# Designing a minibinder against a thioesterase

The target is a thioesterase from Candidatus Rokubacteria bacterium.

Target sequence: MTEPSFPGLVPGLRGERKAMVTRSMATTHAGGSGVLMAAWMILEMELTAQDSTQRFLPEGYTTVGYEICVRHRRPTPVGESFVTRTELLEVDGRKLLFRVEAHNPRELIGEGTLRRTIVRQGRLG

Starting binder: DKEISITIFLDEDRGLIDVEIDRLSDDSSDTKRYRFRAKDFLNHDNLALILIKVLEKVFKFFSL

In silico complex, binder last:
């Protein structure tokens, strides 16, 4: 039985996304207009990692997350941008390990790792 | 300043999702742990969506 392979899916692949903090992504508990919630930062990290590898997968394949280990260290106010960056660190069959970081215009705001696995989609959704 | 550390793990064999949230401040720490059945979160390519749903329920009671 032949294991699937994914040419070009190798350690060192990078992804990047930029996002604007909206009120729907924010908590107002810290006062003022609100600041980015950690969960929304992590979603951007996951989307960045997923996007960074998608073109190396056959049609009908995607990645799904199974582990998140991330820290959120600094606030980012509503209306300000932040950038998420990912790097593929390890490929072990269908299992992928990513380094992830997020920055606002001033500093690192969060960082950690994500683990995703390659799966075959039956249908979209 | 506060630091939030979040760990989410999907245990497929047990059908469980474990969430740990650690909040560290100047002189204190607080850890919250949640366990969910994986079947309650169908179609979750991105684990952060589970966290967002949890925070919507818990947001009334504390900031995360």

All structures and outcomes here come from computed predictions, not measurements.

## E3T and I52T

Which is predicted to bind more tightly, the E3T/I52T variant or the reference (the best design so far, initially the starting binder)? The reference, by far. Binder E3 forms salt bridges with target R71 and R73, while helix residue I52 rests against target A39, W40 and L43. Threonine offers neither the charge nor the nonpolar bulk, and the variant cannot be placed reliably. Either change could be responsible.

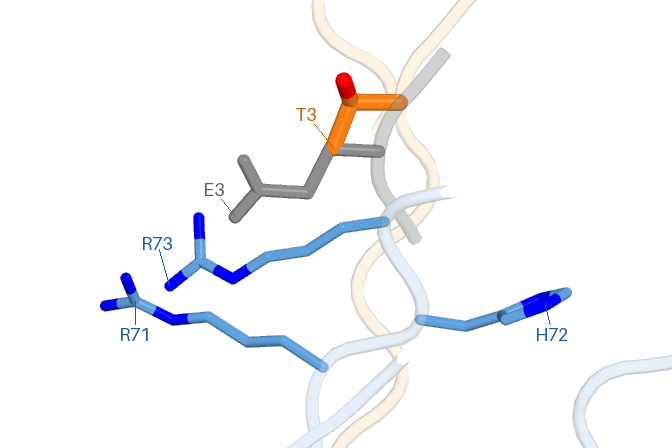
E3T overlaid on the reference pose beside target R71, H72 and R73, with the old side chain gray, the new orange and the target blue. Only one of the repeated predictions is pictured each time, with dashes for its possible hydrogen bonds; only those that persist from model to model count as bonds in the text.

## D45E

Would the D45E variant be expected to lose grip? No, its grip stays about the same, and the reference is kept. This binder loop residue hydrogen-bonds to target G65 and R116 through its backbone, which may explain the tolerance. The longer glutamate adds a bond to target Q50 without evident benefit.

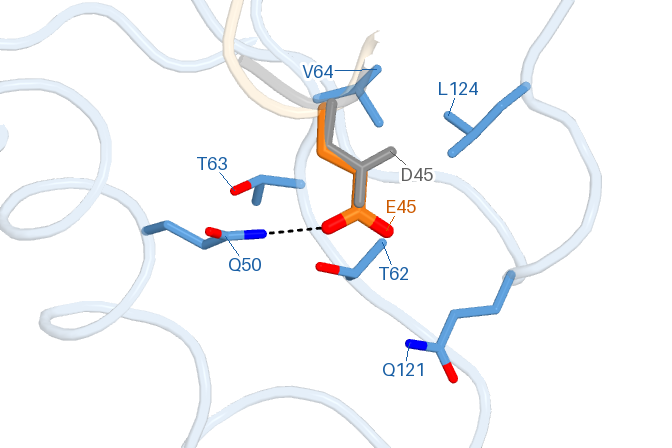
D45E near target Q50, T63 and V64.

## N43L and A48K

Do N43L and A48K improve predicted recognition? No, it worsens greatly. Binder N43 has no stable target contact, but helix residue A48 nestles against target I42 and L43, its backbone bonding to target E46. A long, charged lysine may not fit there, though the variant's uncertain placement and paired changes leave the cause open.

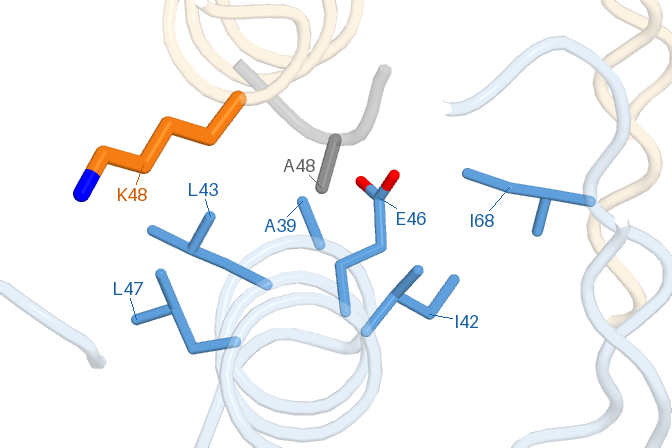
A48K overlaid on the reference pose near target I42, L43 and E46.

## L10I and L64A

What would you anticipate from L10I with L64A? A steep decline in predicted binding. Binder I10 keeps the backbone bond to target Y66 but loses leucine's packing there, while terminal residue 64 goes from no stable contact to a glancing one. The binder shifts, and its D45 leaves target V64, G65 and R116. Isoleucine's branching near the backbone may contribute.

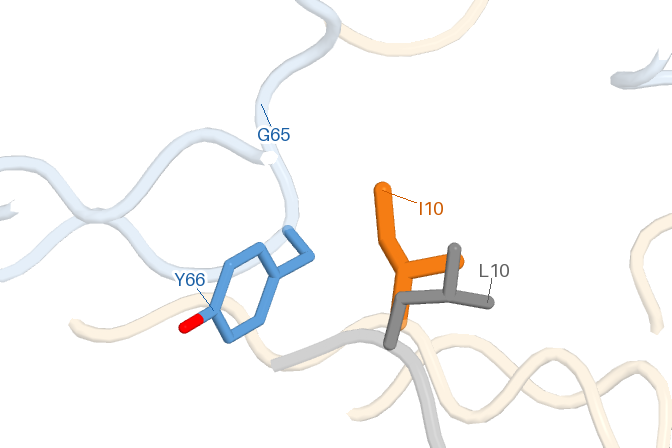
L10I beside target G65 and Y66.

## I8N and L10F

Do I8N and L10F cost any predicted binding? Yes, a great deal, and no dependable pose emerges. Binder strand residues I8 and L10 lie against target I68 and Y66, respectively. Polar asparagine may suit its nonpolar neighbor poorly, or phenylalanine may crowd the tyrosine.

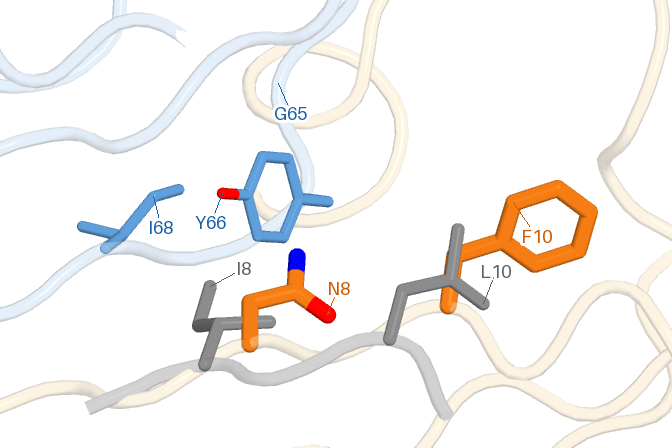
I8N and L10F with target G65, Y66 and I68.

## I4F and S5R

Is predicted binding up, down or flat after I4F and S5R? Flat, so neither is kept. Binder F4 preserves the backbone bond to target H72. Binder R5 packs against target R71, which serine only grazes, but repulsion between their positive charges may offset any gain.

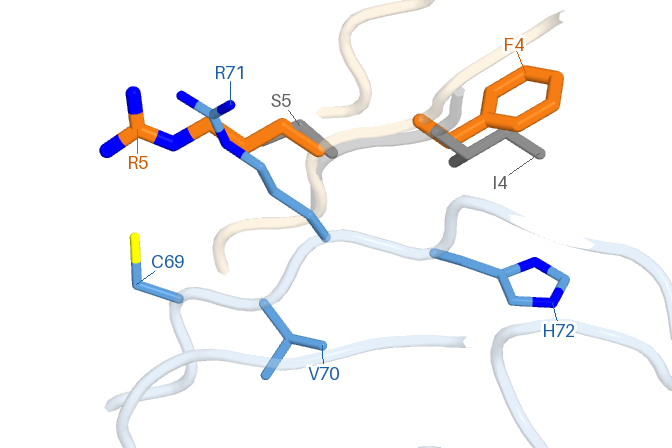
I4F and S5R near target R71 and H72.

## L10H

Which binds more tightly in the prediction, the L10H variant or the reference? The variant, which becomes the reference. Like leucine, histidine packs against target Y66 and bonds to its backbone. A flat, polar ring may suit tyrosine, but the unchanged contacts do not explain the gain.

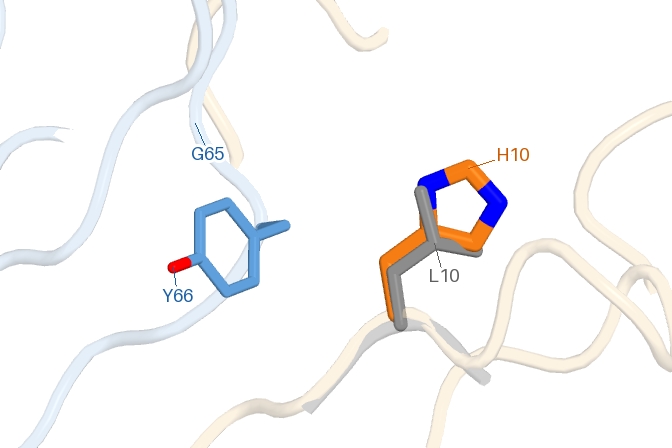
L10H beside target G65 and Y66.

## I8L and N46D

Would I8L with N46D loosen the modelled grip? Yes, it loosens. Binder L8 keeps its backbone bond to target I68 but stops packing there. Binder N46 touches target L43 and E46 and bonds to R116; D46 holds none of these, and neighboring D45 also disengages. Repulsion between the new aspartate and target E46 is one plausible cause.

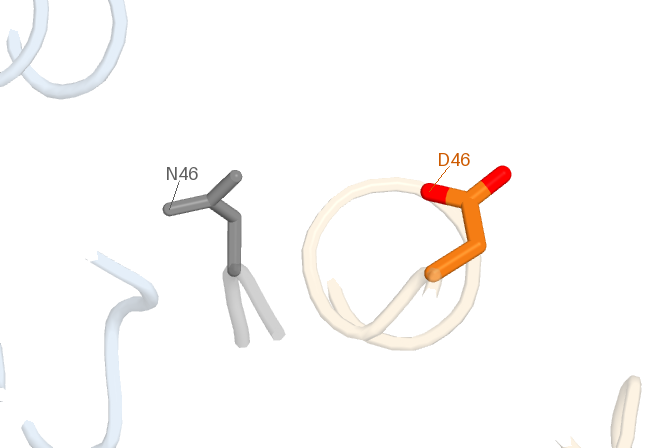
N46D, with the old binder overlaid on the new pose and no target residue near enough to draw.

## I8A and L55R

Do I8A and L55R confer better predicted recognition? Yes, and both are carried forward. Despite its size, binder A8 retains the packing and backbone bond with target I68. On the helix, the reference's L55 only brushes target A39, whereas R55 lies against target M37. Binder F9, F59 and F62 gain packing with target Y66, T27 and M37, respectively, although binder E3 loses target R71 and binder L51 loses target A39. A smaller residue 8 may let the binder settle differently, but neither change is tested alone.

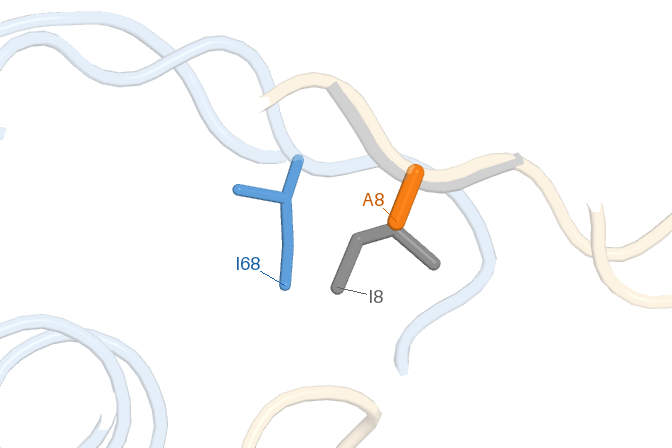
I8A beside target I68.

## F9W and S63G

What should F9W with S63G do to predicted binding? Essentially nothing, so the reference stays. Binder W9 keeps target E67 but loses Y66, and binder G63 gives up serine's contact with target T27. Gains elsewhere, including a hydrogen bond from binder E56 to target H29, may compensate.

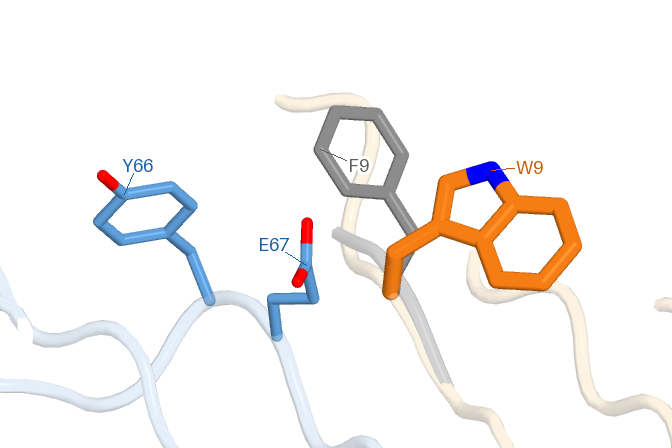
F9W beside target Y66 and E67.

## A8W and F59Y

Is there a predicted cost to A8W with F59Y? Yes, a large one. Binder W8 still touches target I68 but loses the backbone bond, suggesting that its bulk disrupts strand pairing. Binder Y59 gains a hydrogen bond to target H29 but loses phenylalanine's packing against target T27 and M37, which could also matter.

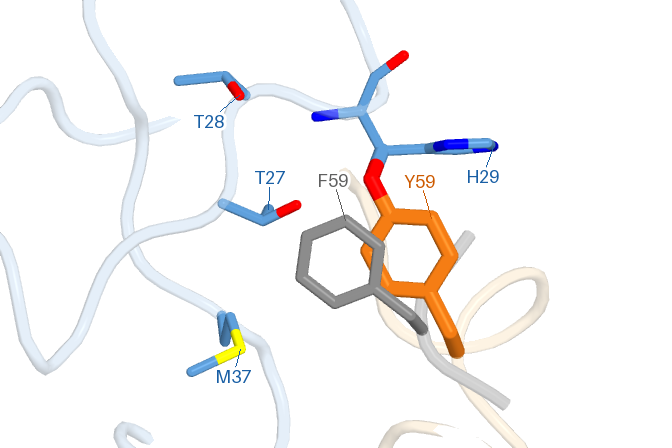
F59Y near target T27, H29 and M37.

## D1S and I4F

Up, down or flat: predicted binding after D1S and I4F? Up, making this the reference. Binder S1 replaces a salt bridge to target R74 with a hydrogen bond, and binder E3 now pairs with that arginine. Binder F4 keeps the backbone bond to target H72. Elsewhere, binder L24 meets target R71, and binder F59 moves from target T27 and H29 to A39. I4F brings no gain alongside S5R, so the benefit may depend on D1S or the surrounding sequence.

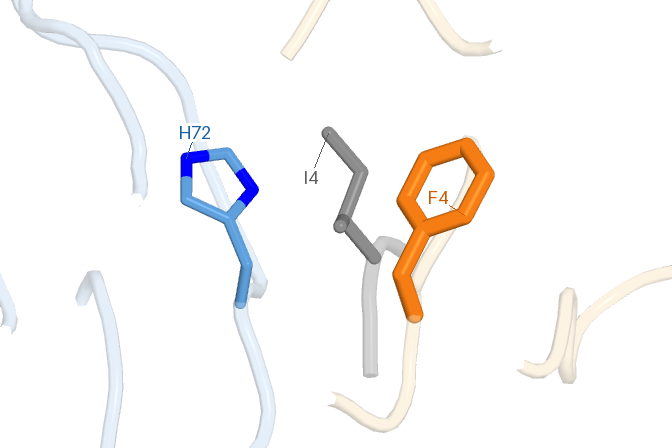
I4F beside target H72.

## D45E in the S1/F4 binder

Which is now predicted to bind more tightly, the D45E variant or the reference? Neither; they look equivalent, and D45 stays. Glutamate adds contacts with target Q50 and V64, but the preserved backbone bonds to target G65 and R116 again seem to matter more.

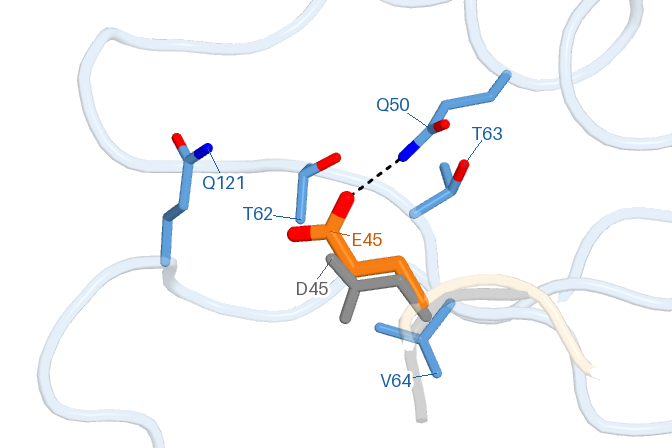
D45E near target Q50, V64 and Q121.

## F4T and D45E

Would the F4T/D45E variant lose grip? Yes, its predicted grip loosens. Binder T4 keeps the backbone bond to target H72, and E45 reaches target Q50, V64 and L124. However, binder S1 and E3 release target R74, and binder L24 leaves target R71. Since D45E alone is neutral, F4T is the likely cause, perhaps because phenylalanine helps position the binder's N-terminus.

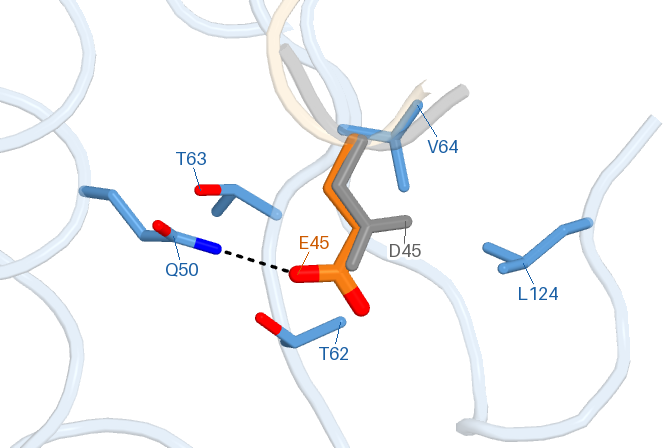
D45E near target Q50, V64 and L124.

## I6V and T7K

Does modelled recognition improve with I6V and T7K? No, it worsens. Both strand positions keep their partners: target I42 and V70 for residue 6, and target C69 for residue 7. Binder L64 loses its backbone bond to target A38, but the local contacts offer no clear explanation.

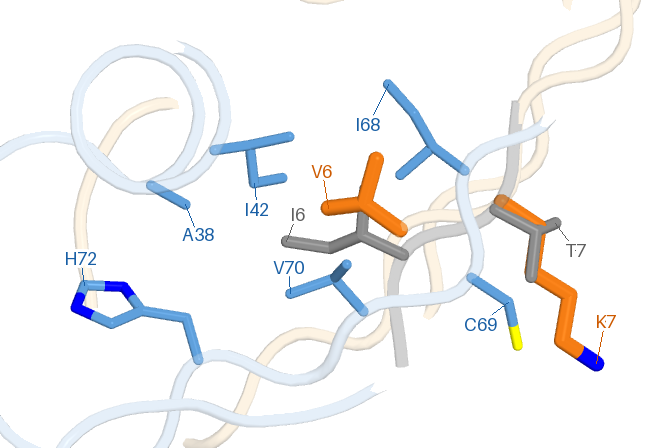
I6V and T7K near target I42, C69 and V70.

## F4T and I6V

What would you expect from F4T with I6V? A decline in predicted binding. The backbone bonds to target H72 and V70 persist, as does packing against target I42. The binder again loses contacts with target R74 and R71, echoing the other F4T variant, though the shorter valine may also contribute.

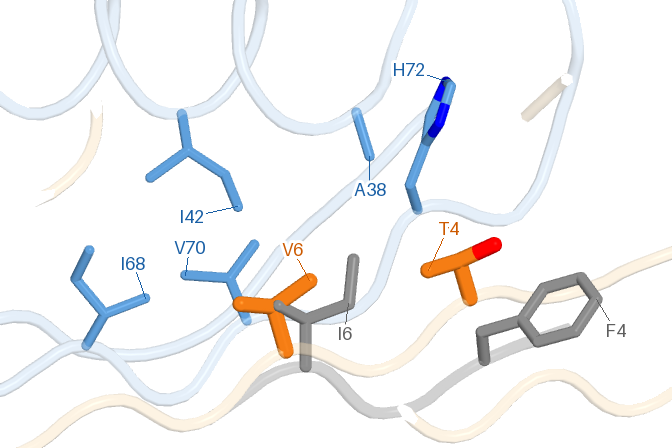
F4T and I6V near target I42, V70 and H72.

## F59E

Does F59E cost anything? Yes, predicted binding weakens. Binder helix residue F59 rests against target A39, whereas glutamate only skims target T27 and H29. Binder L64 also detaches from target A38 and H72. A charged side chain probably replaces the ring poorly on this nonpolar patch.

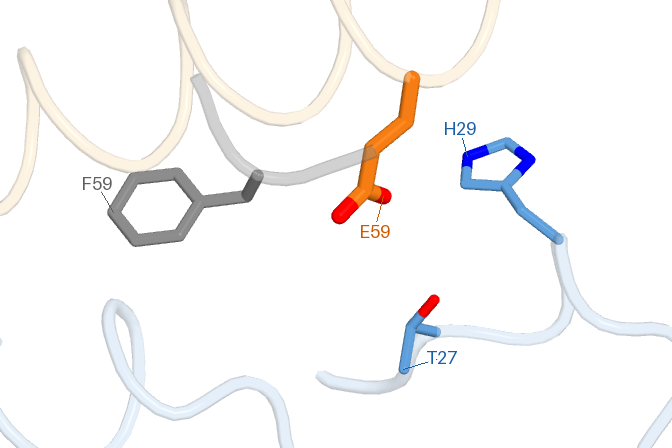
F59E near target T27 and H29, with the old binder overlaid on the new pose.

## What this target wants

The best design combines D1S, I4F, I8A, L10H and L55R. Its interface is confidently modelled, and it is predicted to bind far better than the start.

Final binder: SKEFSITAFHDEDRGLIDVEIDRLSDDSSDTKRYRFRAKDFLNHDNLALILIKVREKVFKFFSL

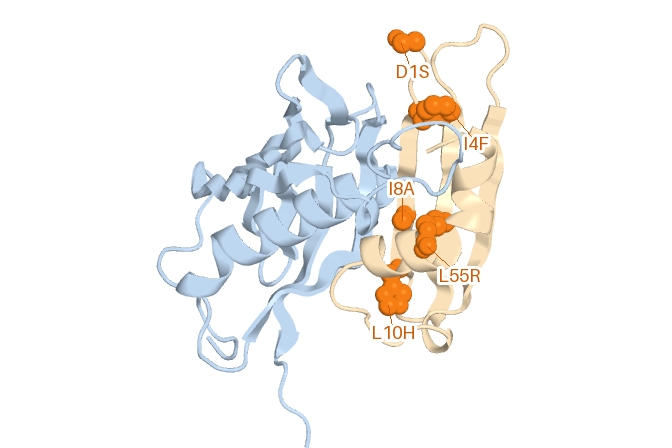
The final complex, with the target pale blue, the binder pale orange and changed side chains as orange spheres.

The predictions favor a binder strand whose positions 4, 6, 8 and 10 pair through the backbone with target H72, V70, I68 and Y66. The preferred residues are phenylalanine, isoleucine, alanine and histidine, respectively, although evidence at 6 and 8 comes only from paired changes.

They also favor keeping the binder's 45–46 loop against target G65, E46 and R116, with either acidic residue at 45 and asparagine at 46. Nonpolar binder residues L47, A48, L49, I52 and F59 cover the surface around target A39, I42, L43 and I68, while binder R55 meets target M37. Polar S1 and acidic E3 on the binder engage the target's R73–R74 loop.

Variants with a bulky or polar residue 8, threonine at 4 or 52, or new charges at 46, 48 or 59 fare worse, though most carry a second change. Overall, the predictions favor preserving backbone pairing and nonpolar fit over simply adding contacts.